# A minibinder against a thioredoxin-like fold

The binder covers a surface of mixed chemistry: a pocket lined by tyrosines and serines, a helix with exposed leucine and threonine beside it, and a rim of charged side chains. This surface belongs to a thioredoxin-like fold domain-containing protein from the Patescibacteria group. All complexes here are computer models, and the binding outcomes are predicted from them, not measured.

Target sequence: MDNKFDWKKYLIVFFITAGLFATAYYLSEYFGGRKVEELKSIQDKIAIDILSSETQFSLLSELSCKNISDSVFSGQLGELGNKLEWSQNNLGATEEVSYLRKYYSLLQIKDYLLTKKISSRCGTKASFILYFYTTAENCSECERESLVLTSLRTKYPELRVYSFDYSTELGAVEAMLKIYKIKDTELPALVIDDDVLTGFHGIEELEFMVKKSFKLQETKPLEENKKSAS

Starting binder, 85 residues: GEDKIYDDYEVKSTSGLAALLETRKISDDKYRVKVTIFPGGPGADISDNKIQEIQTIEISKSQLNKWIPVTAKSGDVIFIKTIVN

The two are predicted to dock like this:
Amino acid sequence: MDNKFDWKKYLIVFFITAGLFATAYYLSEYFGGRKVEELKSIQDKIAIDILSSETQFSLLSELSCKNISDSVFSGQLGELGNKLEWSQNNLGATEEVSYLRKYYSLLQIKDYLLTKKISSRCGTKASFILYFYTTAENCSECERESLVLTSLRTKYPELRVYSFDYSTELGAVEAMLKIYKIKDTELPALVIDDDVLTGFHGIEELEFMVKKSFKLQETKPLEENKKSAS
Amino acid sequence: GEDKIYDDYEVKSTSGLAALLETRKISDDKYRVKVTIFPGGPGADISDNKIQEIQTIEISKSQLNKWIPVTAKSGDVIFIKTIVN
Repeated sequence: MDNKFDWKKYLIVFFITAGLFATAYYLSEYFGGRKVEELKSIQDKIAIDILSSETQFSLLSELSCKNISDSVFSGQLGELGNKLEWSQNNLGATEEVSYLRKYYSLLQIKDYLLTKKISSRCGTKASFILYFYTTAENCSECERESLVLTSLRTKYPELRVYSFDYSTELGAVEAMLKIYKIKDTELPALVIDDDVLTGFHGIEELEFMVKKSFKLQETKPLEENKKSAS
Repeated sequence: GEDKIYDDYEVKSTSGLAALLETRKISDDKYRVKVTIFPGGPGADISDNKIQEIQTIEISKSQLNKWIPVTAKSGDVIFIKTIVN
């Protein structure tokens, strides 16, 4: 049959249909692949961060406990703290300051976790304060609390104070806030030995709690074990 | 033990300095005030604060709840008020 126009018409329809299916297939693969790859990338990053923290601890624990005298990231924290202070004072609430604060918060969390593990394993004396504040609004009590904490940190070199902005848009900080059930109406907030303190606390009360924390570490065994084992 | 620390106070500064006060009773008429001075206005983040200097002054009972000038090493003046109820 010499139906040249019919054959050509079917060919055109075939290619148009194939193009539509190819486009839909490509878009489906592209968007589906991006979402799966994004979720896998997030999961891989979390797994790498956990493994890196455990690897760093394992490497440090192969060194003698007498060789570990400072926090894991004390040099980096000092440099970032100074840069953040300068940036806040000279630049204010910019995107760069927000990025530095997120990175500083992450490094503080890693330092806290690793230093706490090392202190527990090595029996070194360390007391930890997690301090939560806000920059989203004026917080005069936060300003007063930061002076108290600065004075205590200077007086007690074994005291580790880590500070976190409540308004930080960072999953790790949000997780800590949820774990301790800290709300923006309860700032400043402090966590000492898993006890949550809300509102302003003066130097007399906090010094007492810091000294109490050090005394409890002196009387605790390094790792609690069942005594009924034989 | 040492005497109680009174940490209720007010600070005023036009120079941007901040201060923390720790007051101890020495006798019926004498109090010792430790004044920790910080550069710049107070920040909420501890990374923003550094201790500039520490001064110890003695005040009488009549100076409680009253504004007292304190001169920093920089020459700046801050006003402190120790509150004891």

Below, residues numbered up to 52 are the binder's, and those from 81 upward are the target's. Each design is compared with the parent sequence, the best one so far.

## The central loop, residues 44 to 49

The first design combines Asp45Asn and Ser47Gln. Asp45 forms a salt bridge with Arg101 and hydrogen bonds with Tyr133 and Ser163, while Ser47 rests against Gly81 and Tyr104. Predicted binding is essentially unchanged, and the parent stays. Asn45 now hydrogen-bonds to Tyr104 and Gln47 to the Val161 backbone, perhaps offsetting the lost bonds.

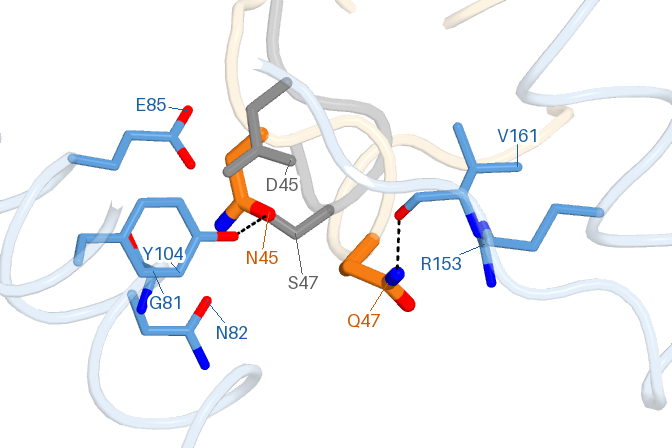
Asp45Asn and Ser47Gln near Tyr104 and Val161, with the old binder overlaid on the new pose, old side chains gray, new ones orange and target residues blue. Dashes in these pictures mark polar contacts in a single prediction; some don't hold up in repeat predictions, and the text doesn't count them.

Ile46Pro changes a loop residue lying among Tyr131, Ser146, Leu149, Arg153, Val161 and Ser163. The design is predicted to bind more tightly and becomes the parent. Pro46 keeps the first three contacts and adds a backbone hydrogen bond to Thr150. Its ring restricts the backbone, which may hold the loop in a shape that suits the pocket.

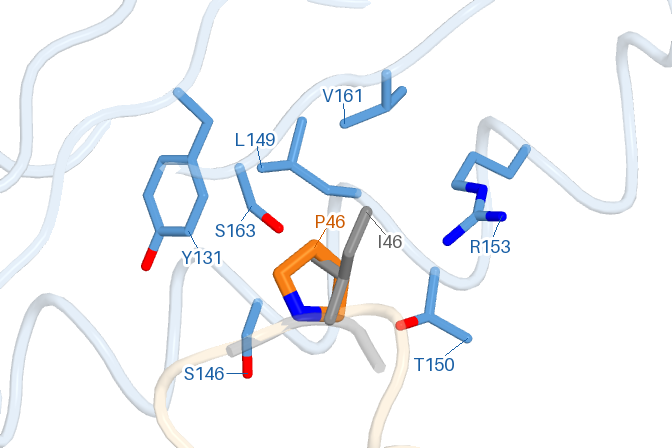
Ile46Pro among Tyr131, Ser146, Leu149 and Thr150.

Next come Tyr9Trp, Leu20Tyr, Pro46Tyr and Ser47Gln together. Tyr9 grazes Arg144, Leu20 meets Val148, Pro46 occupies its pocket, and Ser47 brushes Tyr104 and Arg153. Predicted binding is greatly reduced, so the changes are dropped. The model finds no reliable placement for the binder. Crowding by larger side chains is plausible, but no single change can be blamed.

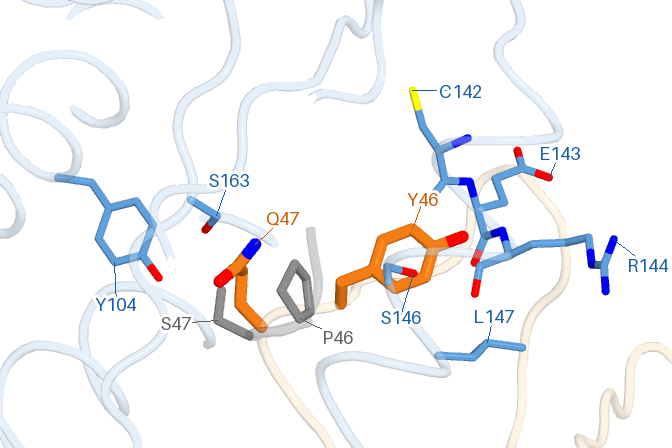
Pro46Tyr and Ser47Gln overlaid on the parent's pose, near Tyr104, Ser146 and Ser163.

Asp45Phe puts an aromatic ring where aspartate hydrogen-bonds to Tyr133 and Ser163. Predicted binding stays about the same, and Asp45 is retained. The ring reaches Gly81, Leu84, Glu85, Tyr104 and both pocket tyrosines, but Pro46 and Asn49 lose hydrogen bonds. The added nonpolar contact seems only to make up for the lost polar bonds.

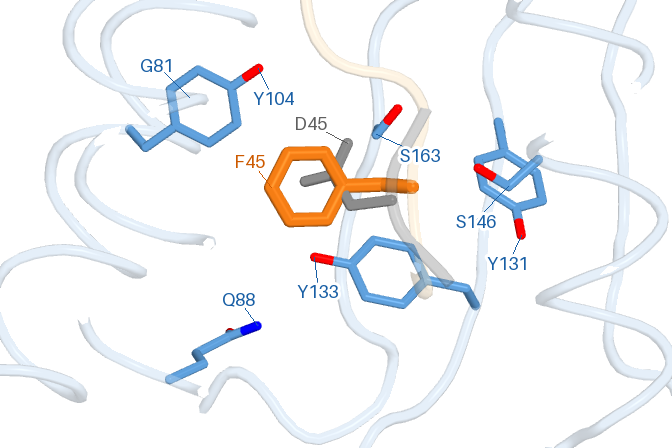
Asp45Phe with Tyr104, Tyr131, Tyr133 and Ser163.

Another design carries Ala44Pro, Ser47Asp, Asp48Gln and Asn49Gln. Ala44 touches Tyr133 and bonds to Tyr131 through its backbone, and Ser47 makes only glancing contacts. Asp48 sits near the like-charged Glu85, and Asn49 hydrogen-bonds to Ser146 and Thr150. This is a better predicted binder, and all four changes carry forward. Pro44 adds contact with Cys142, Asp47 bonds to Tyr104 and pairs with Arg153, Gln48 meets Glu85 without repulsion, and Gln49 lies along Leu147 and Thr150. A stiffer loop and better-matched charges could both contribute.

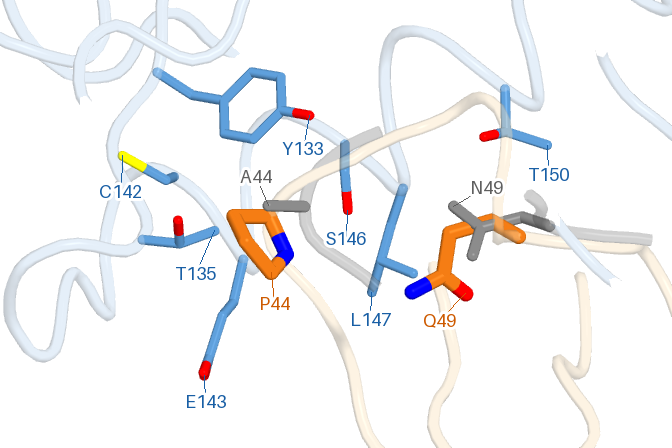
Ala44Pro and Asn49Gln with Tyr133, Cys142, Leu147 and Thr150.

Pro44Ile, Pro46Tyr, Gln48Tyr and Gln49Glu then replace both pocket prolines and the glutamines touching Glu85, Leu147 and Thr150. The design is predicted to bind far more weakly and is set aside. Its pose is too uncertain to read contacts from, though losing both rings may loosen the loop.

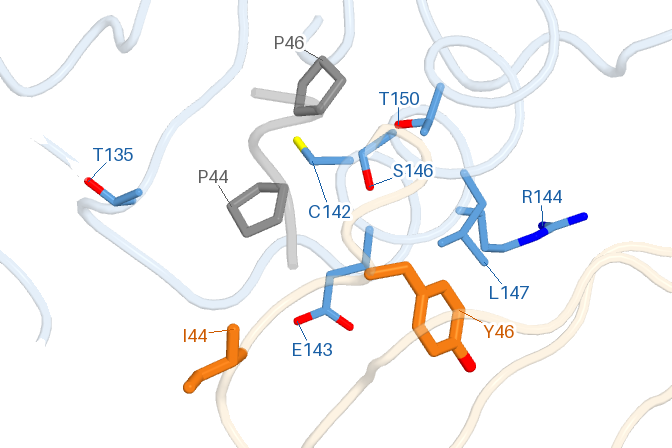
Pro44Ile and Pro46Tyr overlaid on the parent's pose, near Cys142, Glu143 and Ser146.

Pro44Lys alters only the proline that touches Tyr133 and Cys142 and bonds to Tyr131 through its backbone. Predicted binding is reduced, and the parent stands. Lys44 reaches Tyr133 and Thr135 but loses Cys142 and the hydrogen bond, suggesting that a long, flexible side chain seats poorly here.

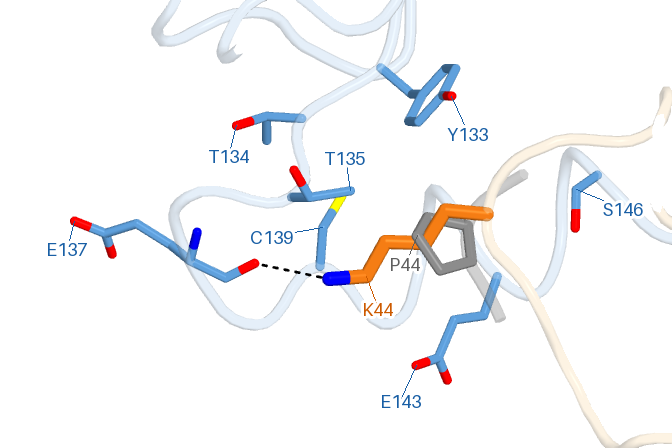
Pro44Lys beside Tyr133 and Thr135.

Pro44Ser tries a small polar residue against the same three partners. It makes a poorer predicted binder and is not kept. Serine preserves all three contacts, so they do not explain the result. Proline's rigidity or its nonpolar ring may be what matters.

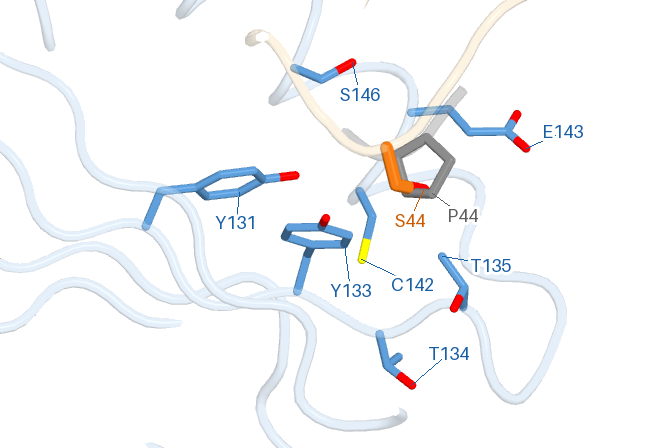
Pro44Ser with Tyr131, Tyr133 and Cys142.

## The helix face and the charged rim

Phe38Val shrinks a binder side chain that covers Leu147 and Thr150. Predicted binding is reduced, so Phe38 remains. Valine reaches only Leu147, and Gln49 also loses Thr150 while gaining a hydrogen bond to Ser146. The larger ring probably covers this helix face more completely.

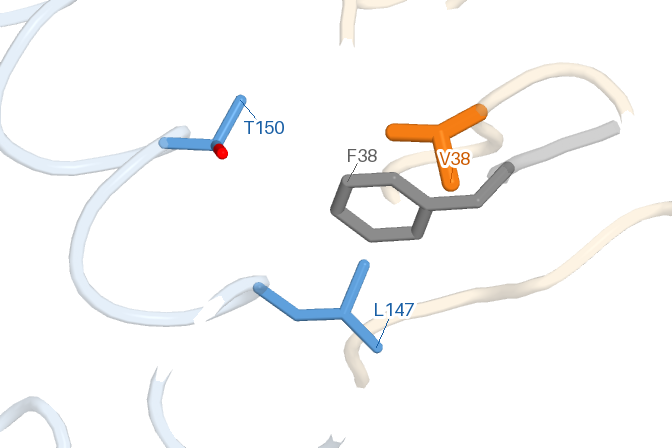
Phe38Val beside Leu147 and Thr150.

Ala18Pro and Pro42Lys arrive together. Ala18 only skims Leu147, and Pro42 rests on Glu143. Predicted binding is improved, making this the new parent. Pro18 sits more fully against Leu147, Lys42 forms a salt bridge with Glu85, and Pro44 picks up Glu143. Either the added nonpolar contact or the charge pair could account for the gain.

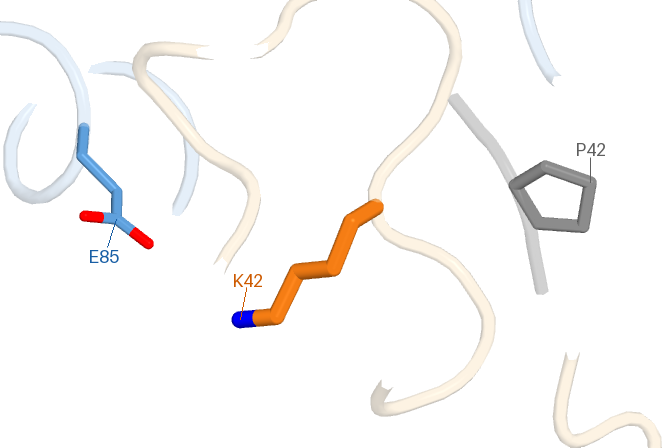
Pro42Lys and Glu85, with the old binder overlaid on the new pose.

Ile51Leu swaps the residue against Thr154 for its isomer. The result is a much poorer predicted binder, and the parent is kept. Leu51 holds no lasting target contact, and Gln49 leaves Leu147 and Thr150, although Gln49 and Gln52 each gain a hydrogen bond. Isoleucine branches closer to the backbone, and that shape may help seat this stretch.

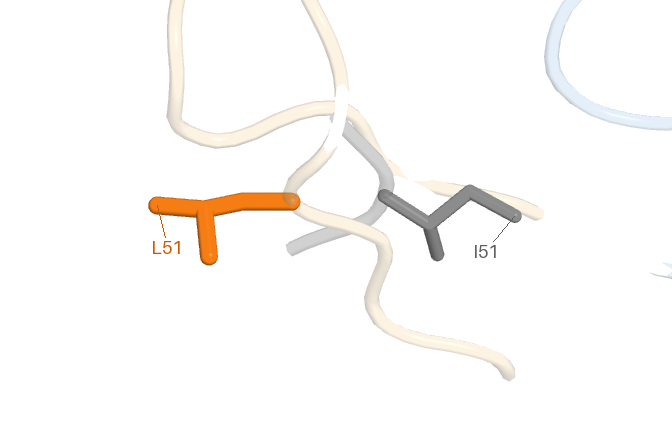
Ile51Leu, with the old binder overlaid on the new pose and no target residue near enough to draw.

Pro18Val, Asp47Tyr, Gln49Val and Ile51Ser alter residues spread across the site. Pro18 touches Leu147, Asp47 bonds to Tyr104 and Arg153, Gln49 covers Leu147 and Thr150, and Ile51 meets Thr154. Predicted binding falls sharply, and none is adopted. Val18 keeps Leu147, and Tyr47 gains Gly81, Leu84 and Glu85 but gives up the salt bridge. Val49 only brushes Arg153, and Ser51 loses Thr154. That last loss echoes Ile51Leu, though the changes cannot be separated.

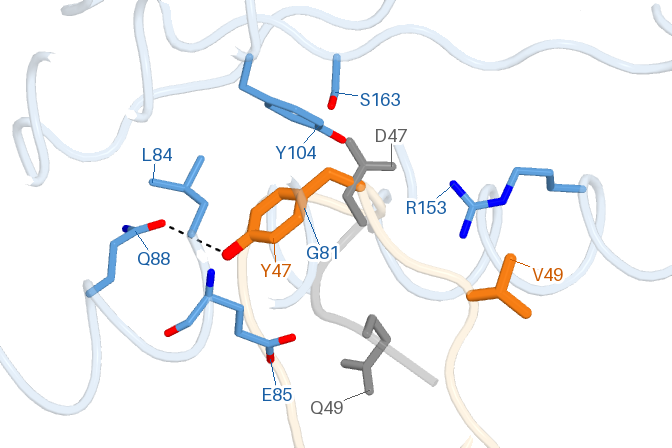
Asp47Tyr and Gln49Val with Leu84, Glu85, Tyr104 and Arg153.

## The pocket and the binder's N-terminus

Asp45Arg and Pro46Glu reverse the charge beside Tyr133 and add one among Tyr131, Ser146, Leu149 and Ser163. The design is predicted to bind much more weakly and is discarded. No dependable pose emerges. Glutamate may be costly to bury, and arginine might be repelled by Arg101 or Arg153.

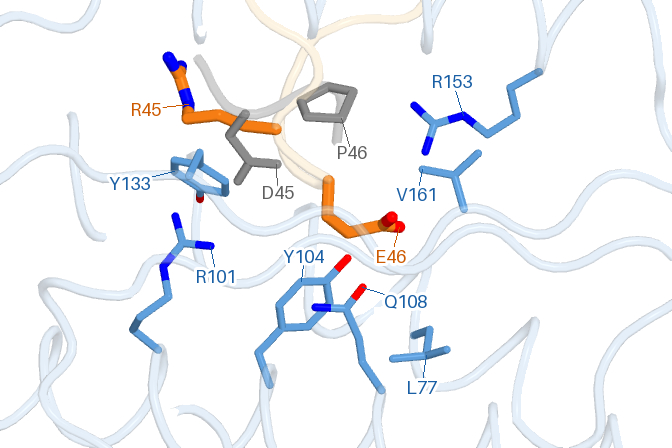
Asp45Arg and Pro46Glu overlaid on the parent's pose, near Arg101, Tyr133 and Arg153.

Lys4Ala trims a residue with no persistent target contact. Predicted binding is reduced, so Lys4 stays. Ala4 grazes Glu204, while Ile5 loses its contact there. The contacts explain little, but lysine's charge may help near this acidic patch.

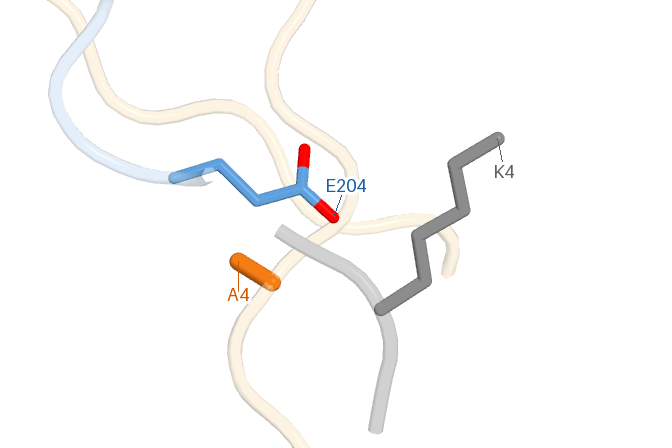
Lys4Ala near Glu204.

Pro44Ile, now alone, replaces a ring that touches Tyr133, Thr135, Cys142 and Glu143 and whose backbone bonds to Tyr131. Predicted binding is greatly reduced, and the parent stands. Ile44 only skims Glu85 and Ser146, and Asp45 loses its hydrogen bond to Tyr133. Taken with lysine and serine, this suggests the site needs proline's shape and constraint, since hydrophobicity alone does not suffice.

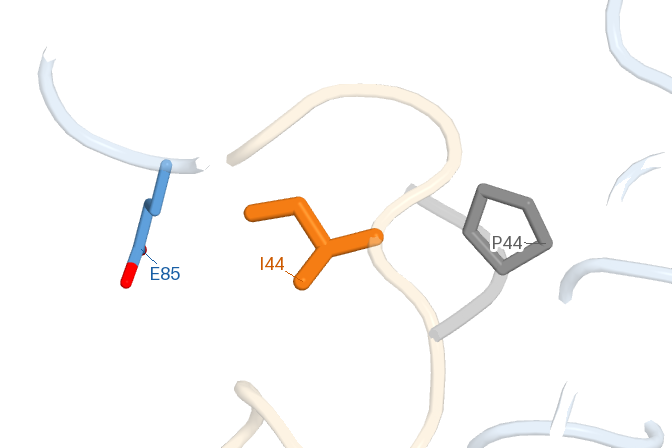
Pro44Ile near Glu85, with the old binder overlaid on the new pose.

## The whole interface

The best design carries Ala18Pro, Pro42Lys, Ala44Pro, Ile46Pro, Ser47Asp, Asp48Gln and Asn49Gln. It is a far better predicted binder than the start, with a confidently modeled interface.

Final sequence: GEDKIYDDYEVKSTSGLPALLETRKISDDKYRVKVTIFPGGKGPDPDQQKIQEIQTIEISKSQLNKWIPVTAKSGDVIFIKTIVN

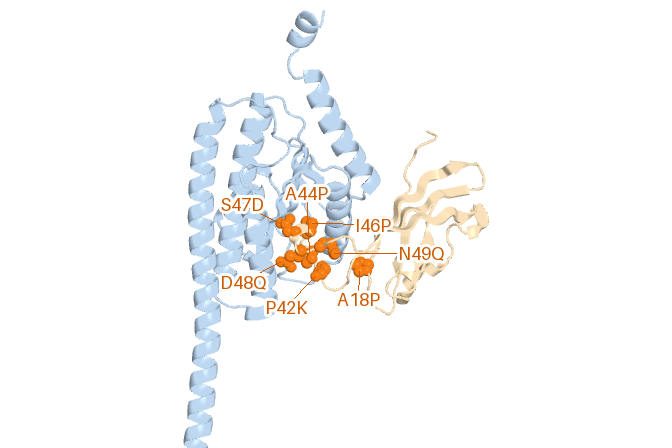
The final complex, with the target pale blue, the binder pale orange and side chains that differ from the start as orange spheres.

The predictions favor a constrained binder loop, with Pro44 against Tyr133 and Cys142 and Pro46 against Tyr131, Ser146 and Leu149. Between them, position 45 is more tolerant, accepting aspartate, asparagine or phenylalanine. Along the helix, they favor a large ring at 38 over Leu147 and Thr150, and isoleucine at 51 against Thr154.

Pro18 and Gln49 on Leu147, Lys42 opposite Glu85, Asp47 opposite Arg153 and a neutral Gln48 also belong to the favored design, though each arrived with other changes. The models argue against replacing Pro44 or Ile51, shrinking Phe38 or removing Lys4 and, less directly, against bulky or charged residues at 46.